# Designing a minibinder for a helix-turn-helix domain-containing protein

The target is a helix-turn-helix domain-containing protein from Actinomycetes.

Target sequence: MARAVNQETYLPDEGEQVARVYDFLKAREDAGLGRPDVPCFLSGTAPEDRVELPEDLYRVLRQVAEALNSGLAVSVAPVTKTLTTQQAADLLGVSRPTLIRLLDEGQIPFDRVKSHRRITLRDLLAYREQRRADQYAALEATTVEEDEDLDAVLNRLRGARRAIGERRRAAPAD

Starting binder sequence: SLREMARMLKRQAIRTAKRIIVLLEQLMEGESEEIWREIRRLDMELAELLEMYYQTEAEIAAQ

A model of the two together, with the target as the first chain:
């Protein structure tokens, strides 16, 4: 298993050198229609002292450079490939009981190691992306029919609020 | 016109209310602060739309 690396936050202090790096990476990506058109390298002082930049590291560098150039701070937080239920809940921004329910309902794959649930980072990120897409699609699919009754819709809304309120009173917070 | 404005406000209010319903149904699957934040944003939008709609209807009725 990969060892944890310290989290670091980087502030947008100087835009000029970062802007030059961003412009360079952007130009390669534009020439390649969304991907670098040729390999990029990290170079040392000697002509033979260079290493090809893998596509994944290119993407990380491009994202960081763009954010810093836009005046945003960037936080880099390495994570293990396998997460506990608490770690997975923290990443999704939900409670641990909510995560456990998602696992038990089969919405996120998991394994057991000595009775403990373990979730791969890959499966968790895939779920997060799918949840975001589903939320967006559901909101986009919302339509208004020509003669739809406002009062009827507001009554449906009141019913939905009542249902969630009753669920919260009946279910323990933990 | 006032009547045209009222129809537009009504349609927007209905759309906003339906979107809140969708998000509340998603919360039934489990608590999510992200979803609650969006609901609060849409609640503010809906309240504004309803206020404008009812004011416009009152103006029409006063004609």
């Amino acid at each position: 298993m990969a060892r944890a690396v310290n989290q670091e936050t980087y502030l947008p202090d100087e835009g000029e050198q970062v802007a030059r790096v961003y412009d360079f990476l952007k130009a390669r990506e534009d020439a390649g229609l969304g991907r670098p058109d040729v390999p990029c390298f990290l170079s040392g002082t000697a002509p033979e002292d260079r290493v090809e930049l893998p596509e994944d590291l290119y993407r990380v560098l491009r994202q960081v450079a763009e954010a810093l150039n836009s005046g945003l701070a960037v936080s880099v937080a390495p994570v293990t490939k396998t997460l506990t239920t608490q770690q997975a809940a923290d990443l999704l921004g939900v409670s641990r009981p909510t995560l456990i329910r998602l696992l038990d309902e089969g919405q996120i794959p998991f394994d057991r190691v000595k009775s403990h649930r373990r979730i791969t980072l890959r499966d968790l990120l895939a779920y997060r992306e799918q949840r975001r897409a589903d939320q967006y699609a559901a909101l986009e699919a919302t339509t208004v029919e020509e003669d739809e009754d406002l009062d009827a819709v507001l009554n449906r809304l009141r019913g939905a609020r009542r249902a969630i309120g009753e669920r919260r009173r009946a279910a323990p917070a933990d | 016109s006032l009547r045209e404005m009222a129809r537009m406000l009504k349609r927007q209010a209905i759309r906003t209310a339906k979107r809140i319903i969708v998000l509340l149904e998603q919360l039934m699957e489990g608590e999510s602060e992200e979803i609650w934040r969006e609901i609060r944003r849409l609640d503010m939008e809906l309240a504004e739309l309803l206020e404008m709609y009812y004011q416009t209807e009152a103006e029409i009725a006063a004609q």

Everything below, structures and effects on binding alike, is what a structure prediction model expects; none of it was measured, and real binding may differ.

## Lys18 to Met and Leu50 to Val

The first step changed the starting design, which served as the first parent sequence, by two replacements: Lys18 to Met in helix 1 and Leu50 to Val in helix 2. The predicted outcome for binding was a decline, so neither was kept. Lys18 had formed a salt bridge with target Glu148 and a hydrogen bond to the backbone of target Thr143. Met18 still lay against target Thr142 and Val153 but made neither polar contact, as expected of an uncharged side chain. Val50, which is shorter than leucine, lost its contact with target Leu150 and Leu154. Either loss could have contributed, and the pair cannot be separated.

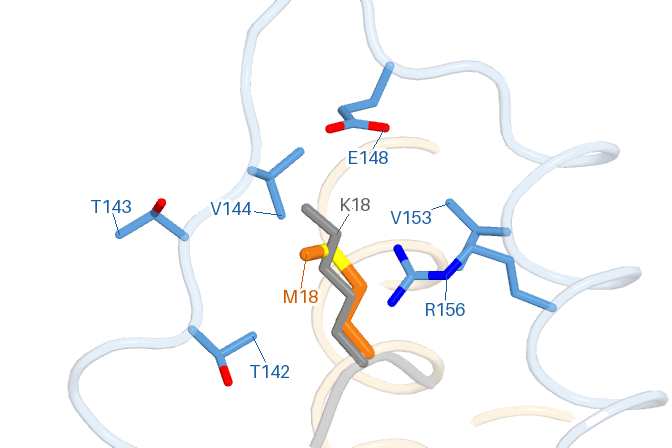
Close-up of Lys18 to Met, with the old side chain in gray, the new one in orange and target residues including Thr142, Thr143, Glu148 and Val153 in blue. In every panel, a dashed line is a polar contact in that particular model; the discussion ignores those that don't recur across predictions.

## Arg11 to Glu and Asp43 to Glu

Two replacements were made to the same parent sequence: Arg11 to Glu in helix 1 and Asp43 to Glu in helix 2. The predicted effect on affinity was essentially nil, and the parent sequence stayed as it was. Arg11 had hydrogen-bonded to the backbone of target Val144; Glu11 lost that bond but still rested against Val144. Glu43 kept the salt bridge that Asp43 had made with target Arg161, which fits the acidic group the two residues share. Nearby, Lys10 gained a hydrogen bond to the backbone of target Glu148, which may have offset the loss at position 11.

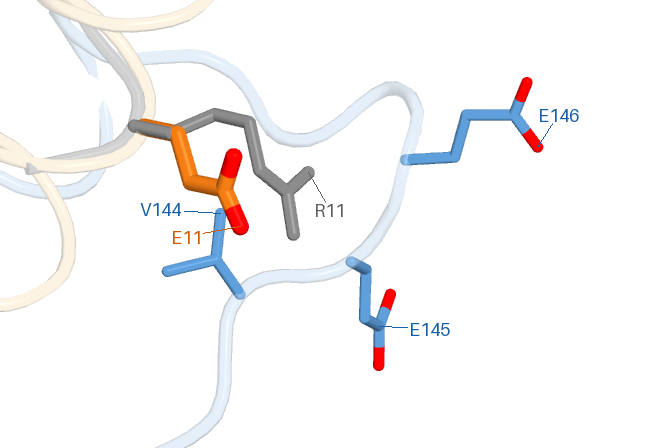
Close-up of Arg11 to Glu, with target residues Val144, Glu145 and Glu146.

## Arg11 to Trp and Ile21 to Val

Here Arg11 to Trp and Ile21 to Val, both in helix 1, were examined together. Predicted binding to the target was about the same with them as without, and neither was carried forward. Trp11, like Glu11 before it, gave up the hydrogen bond to the backbone of target Val144 yet stayed in contact with that residue. Val21 still covered target Arg156 and Leu157, as Ile21 had. The likely reason for so little change is that valine is only slightly smaller than isoleucine and just as greasy, while position 11 seems to need little beyond contact with Val144.

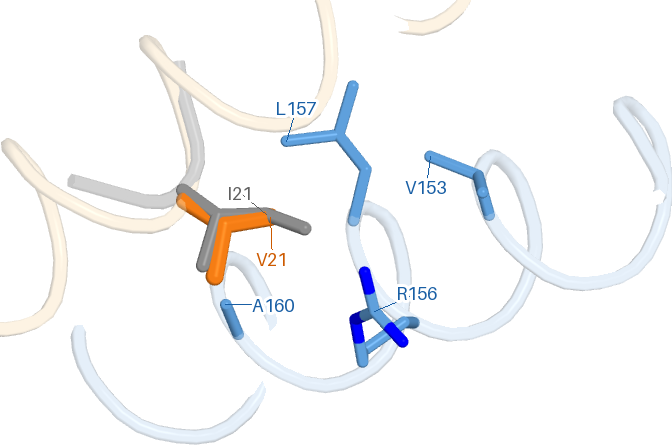
Close-up of Ile21 to Val, with target residues Val153, Arg156, Leu157 and Ala160.

## Leu27 to Ala and Gly30 to Ala

The next step paired Leu27 to Ala, near the end of helix 1, with Gly30 to Ala in the loop between the helices. The predicted outcome for engagement of the target was an improvement, and both replacements entered the parent sequence. The contacts do not explain it. Leu27 had lain against target Ile164, and Ala27 only grazed it; residue 30 stayed at the edge of target Thr98 and Arg101 throughout. One possibility is that alanine, less flexible than glycine, steadied the loop, but the gain belongs to the pair.

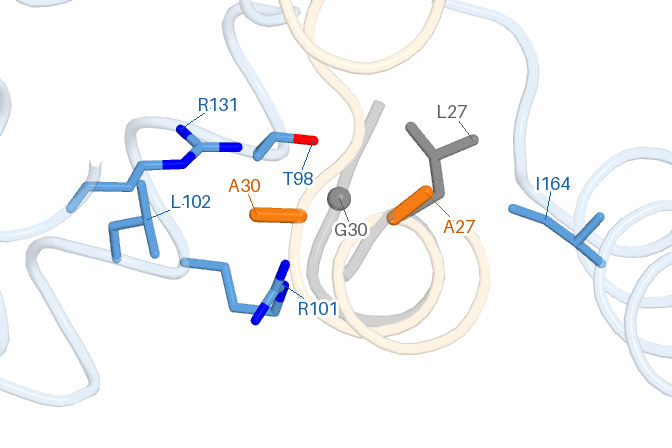
Close-up of Leu27 to Ala and Gly30 to Ala, with target residues Thr98, Arg101, Leu102, Arg131 and Ile164.

## Arg19 to Tyr and Ser32 to Glu

The new parent sequence was altered by Arg19 to Tyr in helix 1 and Ser32 to Glu in the loop. Its predicted grip on the target was loosened, and both replacements were dropped. Arg19 had hydrogen-bonded to the backbone of target Leu139 while lying along Leu139 and Thr142. Tyr19 kept the surface contact but not the hydrogen bond. Glu32 gained a salt bridge with target Arg131, where Ser32 had made only marginal contact. The new charge pair evidently did not make up for what was lost, and the missing bond at position 19 is a plausible cause.

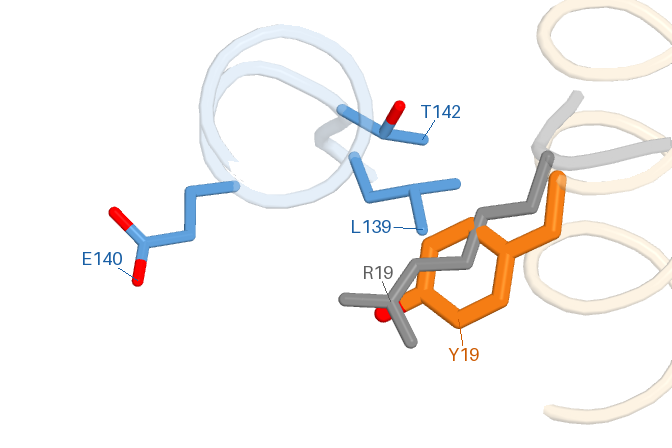
Close-up of Arg19 to Tyr, with target residues Leu139, Glu140 and Thr142.

## Lys18 to Tyr and Glu38 to Leu

This step tested Lys18 to Tyr in helix 1 and Glu38 to Leu in helix 2. The direction of predicted binding was downward, and the parent sequence was unchanged. Tyr18 reached target Glu148 with a hydrogen bond and lay against Val153, but it could not replace the positive charge of Lys18 in the salt bridge, and the hydrogen bond to the backbone of target Thr143 disappeared. Leu38 gained contact with target Gln135, a polar residue that offers a greasy side chain little. The lost charge pairing probably mattered, though the two replacements were not tested apart.

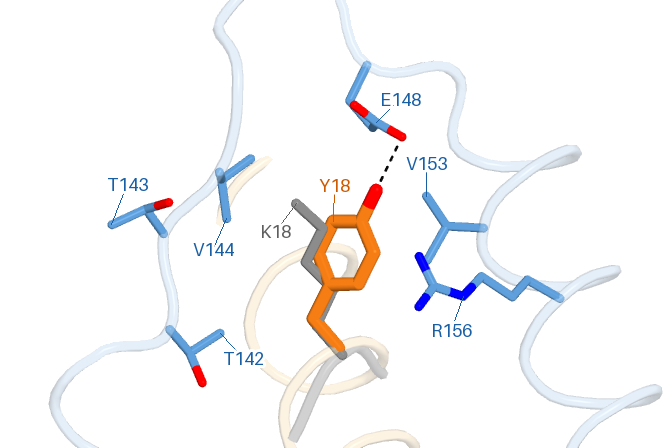
Close-up of Lys18 to Tyr, with target residues including Thr142, Thr143, Glu148 and Val153.

## Ile14 to Tyr and Glu33 to Ser

Two replacements were made to the binder: Ile14 to Tyr in helix 1 and Glu33 to Ser at the start of helix 2. The predicted outcome was a steep decline, so both were set aside. Ile14 had nestled among target Val144, Glu148 and Leu150. Tyr14 lost Val144, spread over Asp149 and Val153 instead, and the whole binder shifted on the target. Arg11 and Arg15 lost Val144 as well. The bulk of tyrosine may have forced the shift, but Ser33 also lost a backbone hydrogen bond with target Gly93, so the blame cannot be assigned.

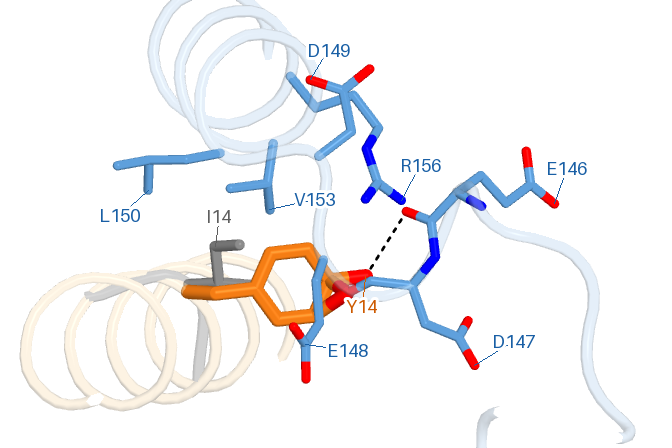
Close-up of Ile14 to Tyr, the old binder laid onto the new pose, with target residues including Glu148, Asp149, Leu150 and Val153.

## Leu24 to Phe and Ala30 to Gly

Leu24 to Phe in helix 1 was combined with Ala30 to Gly, which restored the original loop residue. The predicted effect on affinity was detrimental, and the parent sequence kept Leu24 and Ala30. Phe24 touched more of the target than Leu24 had, adding Leu157 and Ile164 to Ala160 and Arg161. Gly30 remained at the margin. The contacts therefore do not account for the decline; the larger ring may fit less comfortably, or the return of a flexible glycine may have cost something.

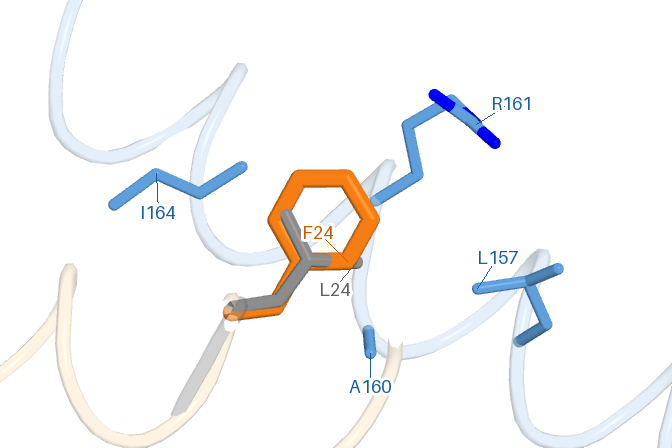
Close-up of Leu24 to Phe, with target residues Leu157, Ala160, Arg161 and Ile164.

## Ala30 to Glu and Glu31 to Asp

Here two neighboring loop replacements were examined, Ala30 to Glu and Glu31 to Asp. Predicted binding to the target was enhanced by them, and both joined the parent sequence. Ala30 had done little at the interface. Glu30 formed a salt bridge with target Arg131, hydrogen-bonded to target Tyr127 and lay against Leu102 and Tyr127. Asp31 preserved the salt bridge that Glu31 had made with target Arg168. The new contacts of Glu30 are the likeliest source of the gain, since an acid suits a site beside an arginine, although the pair was tested only together.

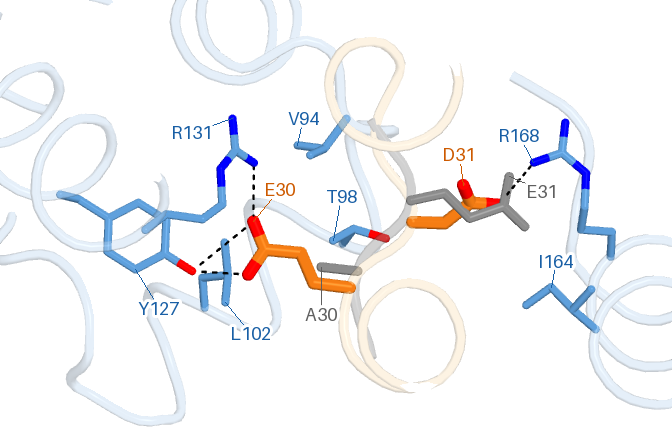
Close-up of Ala30 to Glu and Glu31 to Asp, with target residues including Leu102, Tyr127, Arg131 and Arg168.

## Arg19 to Ile and Glu30 to Lys

From this updated parent sequence, Arg19 to Ile and Glu30 to Lys were introduced. The predicted outcome for engagement of the target was a heavy loss, and neither was retained. Arg19 now made a salt bridge with target Glu140 as well as its hydrogen bond to the backbone of Leu139; Ile19 had neither and only skimmed the surface. Lys30 lost every steady contact that Glu30 had made. Its positive charge would be expected to repel target Arg131. Both changes removed charge pairing, so both may have contributed.

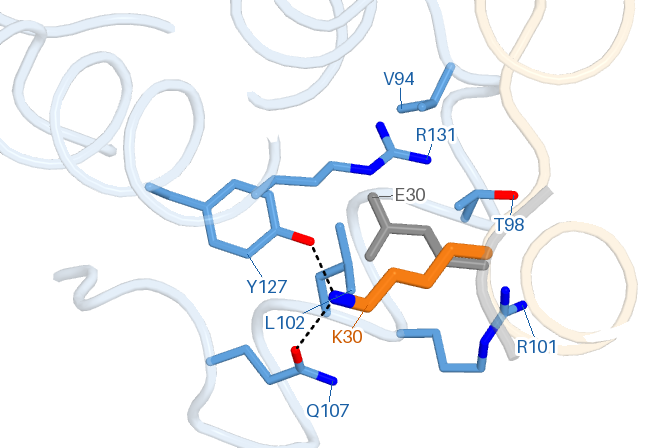
Close-up of Glu30 to Lys, with target residues including Leu102, Tyr127 and Arg131.

## Ile14 to Val and Val22 to Pro

The binder was altered by Ile14 to Val and Val22 to Pro, both within helix 1. Its predicted grip on the target was greatly loosened, and the parent sequence stood. The model could not place this variant reliably, so its contacts cannot be read. In the parent sequence, Ile14 sat against target Val144, Glu148 and Leu150, and Val22 against Ala138 and Leu139. Proline is a well-known disruptor of helices, and a disturbed helix 1 is the likelier explanation, though the variant does not isolate it.

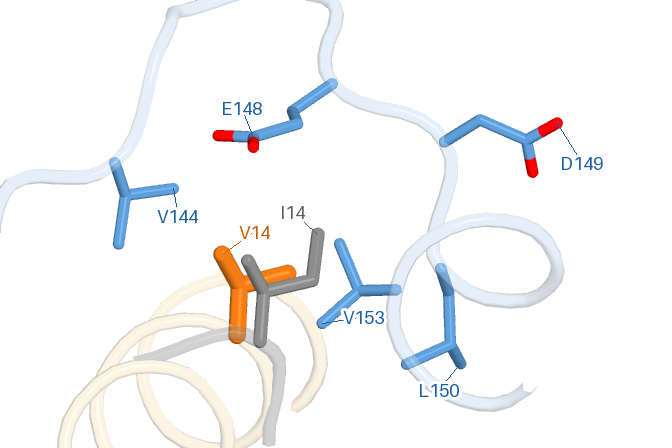
Close-up of Ile14 to Val, the variant laid onto the earlier design's pose, with target residues including Val144, Glu148 and Leu150.

## Arg19 to Ile and Ser32 to Thr

Arg19 to Ile was tried again, this time with Ser32 to Thr in the loop. The direction of predicted binding was sharply downward, and both replacements were discarded. Ile19 still lay against target Leu139 and Thr142 but lacked the hydrogen bond to the backbone of Leu139 and the salt bridge with Glu140. Thr32, like Ser32, stayed peripheral. Glu30 also lost its contact with target Leu102 and Tyr127. An uncharged side chain at position 19 cannot pair with Glu140, which probably explains part of the loss.

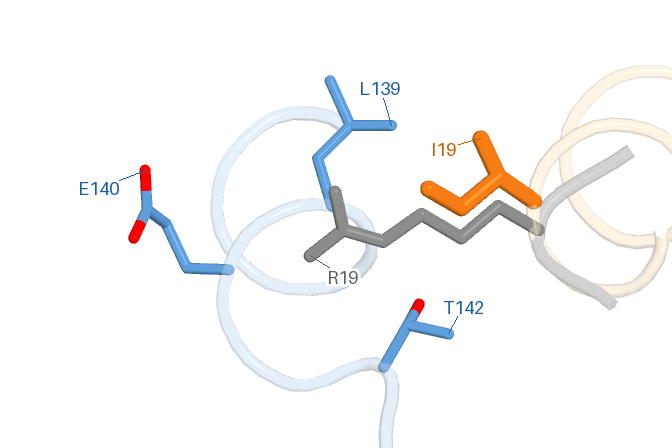
Close-up of Arg19 to Ile, with target residues Leu139, Glu140 and Thr142.

## Arg19 to Phe and Leu24 to Trp

Two aromatic replacements were made in helix 1: Arg19 to Phe and Leu24 to Trp. The predicted outcome for binding was a large decline, and the parent sequence was kept. Phe19 lay against target Gln135 and Leu139 but lost the polar contacts of Arg19 with Leu139 and Glu140. Trp24 held on to Ala160 and Arg161 and added Ile164. Val22 and Leu23, meanwhile, came away from Leu139. Lost charge at position 19 and excess bulk at position 24 are both reasonable suspects.

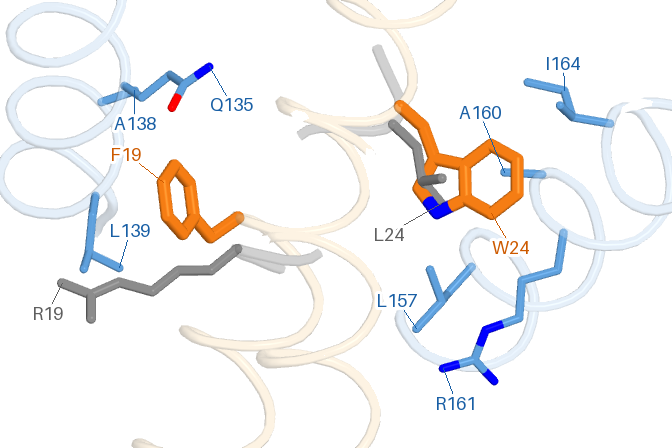
Close-up of Arg19 to Phe and Leu24 to Trp, with target residues including Gln135, Leu139, Ala160, Arg161 and Ile164.

## Met28 to Leu and Ile35 to His

This step joined Met28 to Leu, late in helix 1, with Ile35 to His in helix 2. The predicted effect on affinity was detrimental, so both were rejected. Leu28 still covered target Ile164 and Arg167, but the hydrogen bond from the binder's backbone at position 28 to Arg167 was gone. His35 came to lie against target Arg131, a contact Ile35 had not made, and Glu30 lost Leu102. The contacts do not show which replacement was responsible.

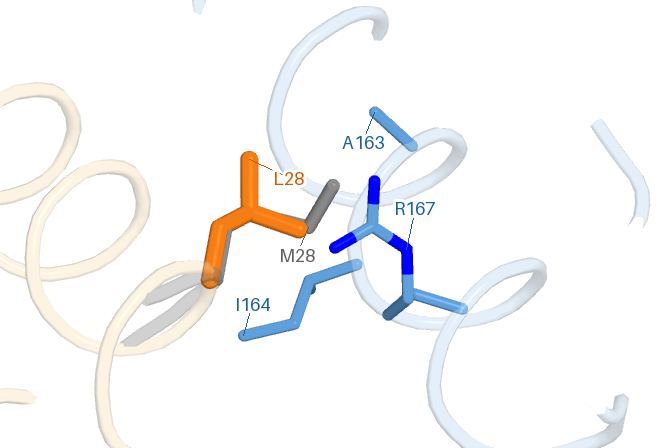
Close-up of Met28 to Leu, with target residues Ala163, Ile164 and Arg167.

## Ile35 to Ser and Tyr54 to Val

Here Ile35 to Ser and Tyr54 to Val, both in helix 2, were examined. Predicted binding to the target was diminished by them, and the parent sequence remained in place. Ser35 grazed target Gln135 just as Ile35 had. Val54 lost the light contact that Tyr54 had made with target Leu150, Asp151 and Leu154, as might be expected of a much smaller side chain. These were modest changes at the rim, and they explain the decline only in part.

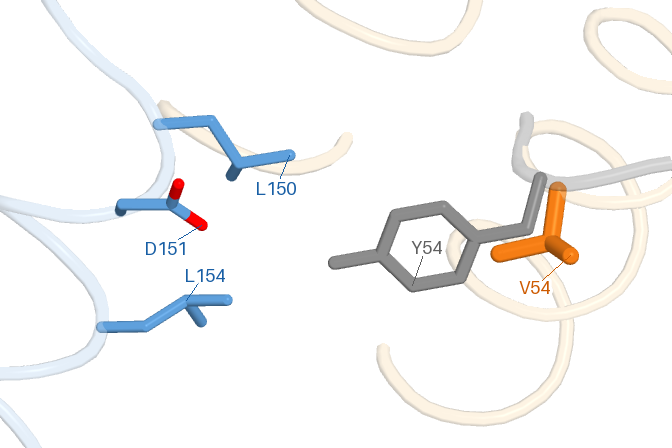
Close-up of Tyr54 to Val, with target residues Leu150, Asp151 and Leu154.

## Lys18 to Arg and Met28 to Glu

Lys18 to Arg and Met28 to Glu were then placed in helix 1. The predicted outcome for engagement of the target was a severe loss, and neither was adopted. Arg18 kept the salt bridge with target Glu148 but not the hydrogen bond to the backbone of Thr143. Glu28 still touched target Ile164 and Arg167, yet the backbone hydrogen bond to Arg167 vanished. The binder also shifted, and Arg11 and Arg19 lost their hydrogen bonds to the target backbone. Putting a charge against greasy Ile164 may have hurt, but the two replacements cannot be separated.

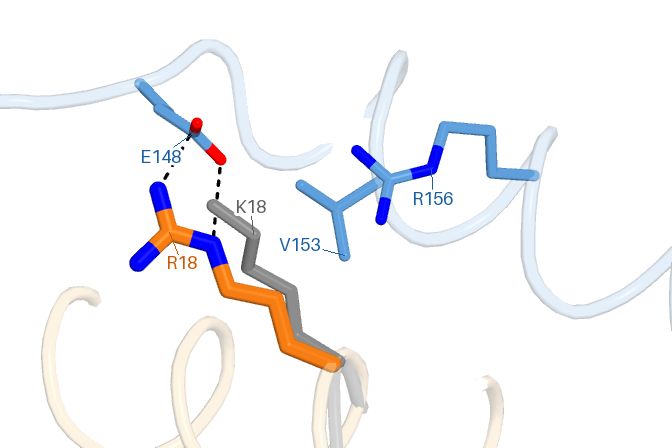
Close-up of Lys18 to Arg, the old binder laid onto the new pose, with target residues Glu148, Val153 and Arg156.

## Ile14 to Val and Val22 to Ala

The binder was altered by Ile14 to Val, now accompanied by Val22 to Ala. Its predicted grip on the target was much loosened, and the parent sequence was unchanged. Val14 stayed against target Glu148 and Leu150 but lost Val144. Ala22 no longer reached Ala138 or Leu139. Both new side chains are smaller and fill less space against the target, which is a plausible reason for the loss; how much each contributed is unknown.

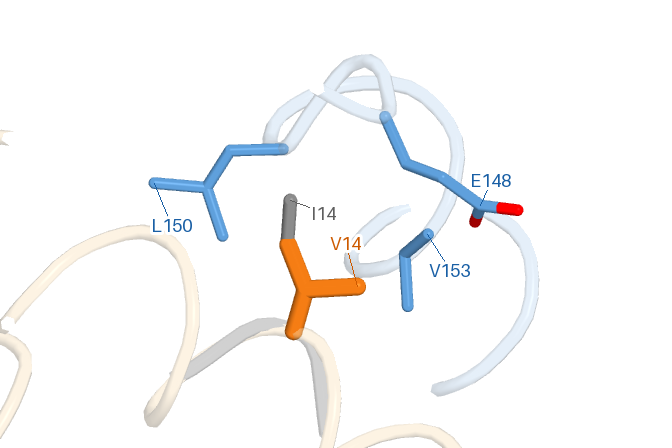
Close-up of Ile14 to Val, the old binder laid onto the new pose, with target residues Glu148, Leu150 and Val153.

## Glu30 to Trp and Trp36 to Ile

Glu30 to Trp in the loop was paired with Trp36 to Ile in helix 2. The direction of predicted binding was downward, and the parent sequence was retained. Trp30 touched a broad patch of the target, including Leu92, Val94, Leu102, Tyr127 and Arg131, but gave up the salt bridge with Arg131 and the hydrogen bond to Tyr127. Ile36 lost the contact that Trp36 had made with target Ile164 and kept only a trace of Arg168. Added surface at position 30 apparently did not repay the combined losses.

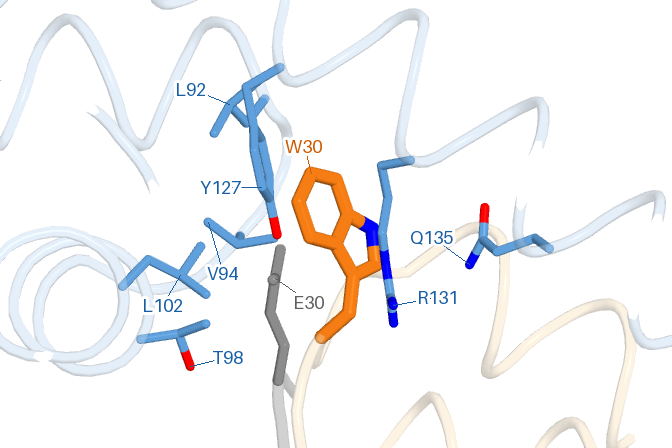
Close-up of Glu30 to Trp, with target residues including Leu92, Val94, Leu102, Tyr127 and Arg131.

## The best design

The overall best was the parent sequence that emerged from the paired loop step, Ala30 to Glu with Glu31 to Asp. It differs from the starting design by Leu27 to Ala, Gly30 to Glu and Glu31 to Asp, and its predicted binding was far better than that of the start.

Final binder sequence: SLREMARMLKRQAIRTAKRIIVLLEQAMEEDSEEIWREIRRLDMELAELLEMYYQTEAEIAAQ

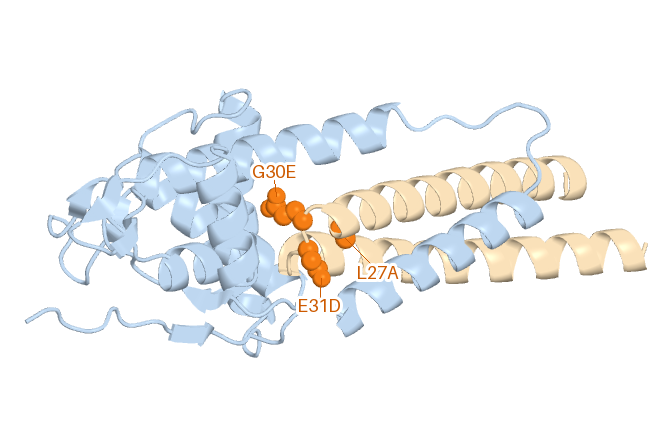
The whole final complex, with the target in pale blue, the binder in pale orange and the side chains that differ from the start as orange spheres.

## What this target wants from a binder

The predictions favor a first helix that combines greasy contacts with a few well-placed positive charges. At binder position 18 they favor lysine, which can pair with target Glu148 and hydrogen-bond to the backbone of Thr143; methionine, tyrosine and arginine all lost the latter bond and fared worse, each alongside another replacement. At position 19 they favor arginine, beside the Leu139 backbone and Glu140. Tyrosine, isoleucine and phenylalanine kept some surface contact there, but not its polar contacts.

Between these charges, the predictions favor medium-sized greasy residues: isoleucine at 14, valine at 22, leucine at 24 and methionine at 28. Variants with larger or smaller side chains at 14, smaller ones at 22 or larger ones at 24 did worse, as did those with leucine or glutamate at 28, always with a partner change that leaves some doubt. Proline inside this helix is best avoided.

In the loop, an acid at position 30 suits target Arg131 and Tyr127, whereas lysine is a poor match and tryptophan's wider contact did not compensate. An acid at 31 can pair with Arg168, and one at 43 with Arg161, where aspartate and glutamate looked interchangeable. In helix 2, Trp36 and Leu50 appear worth keeping, though neither was tested alone. Positions 11 and 21 look more forgiving. The broader lesson is that more contact did not reliably mean better predicted binding: matching charge and fitting size mattered too.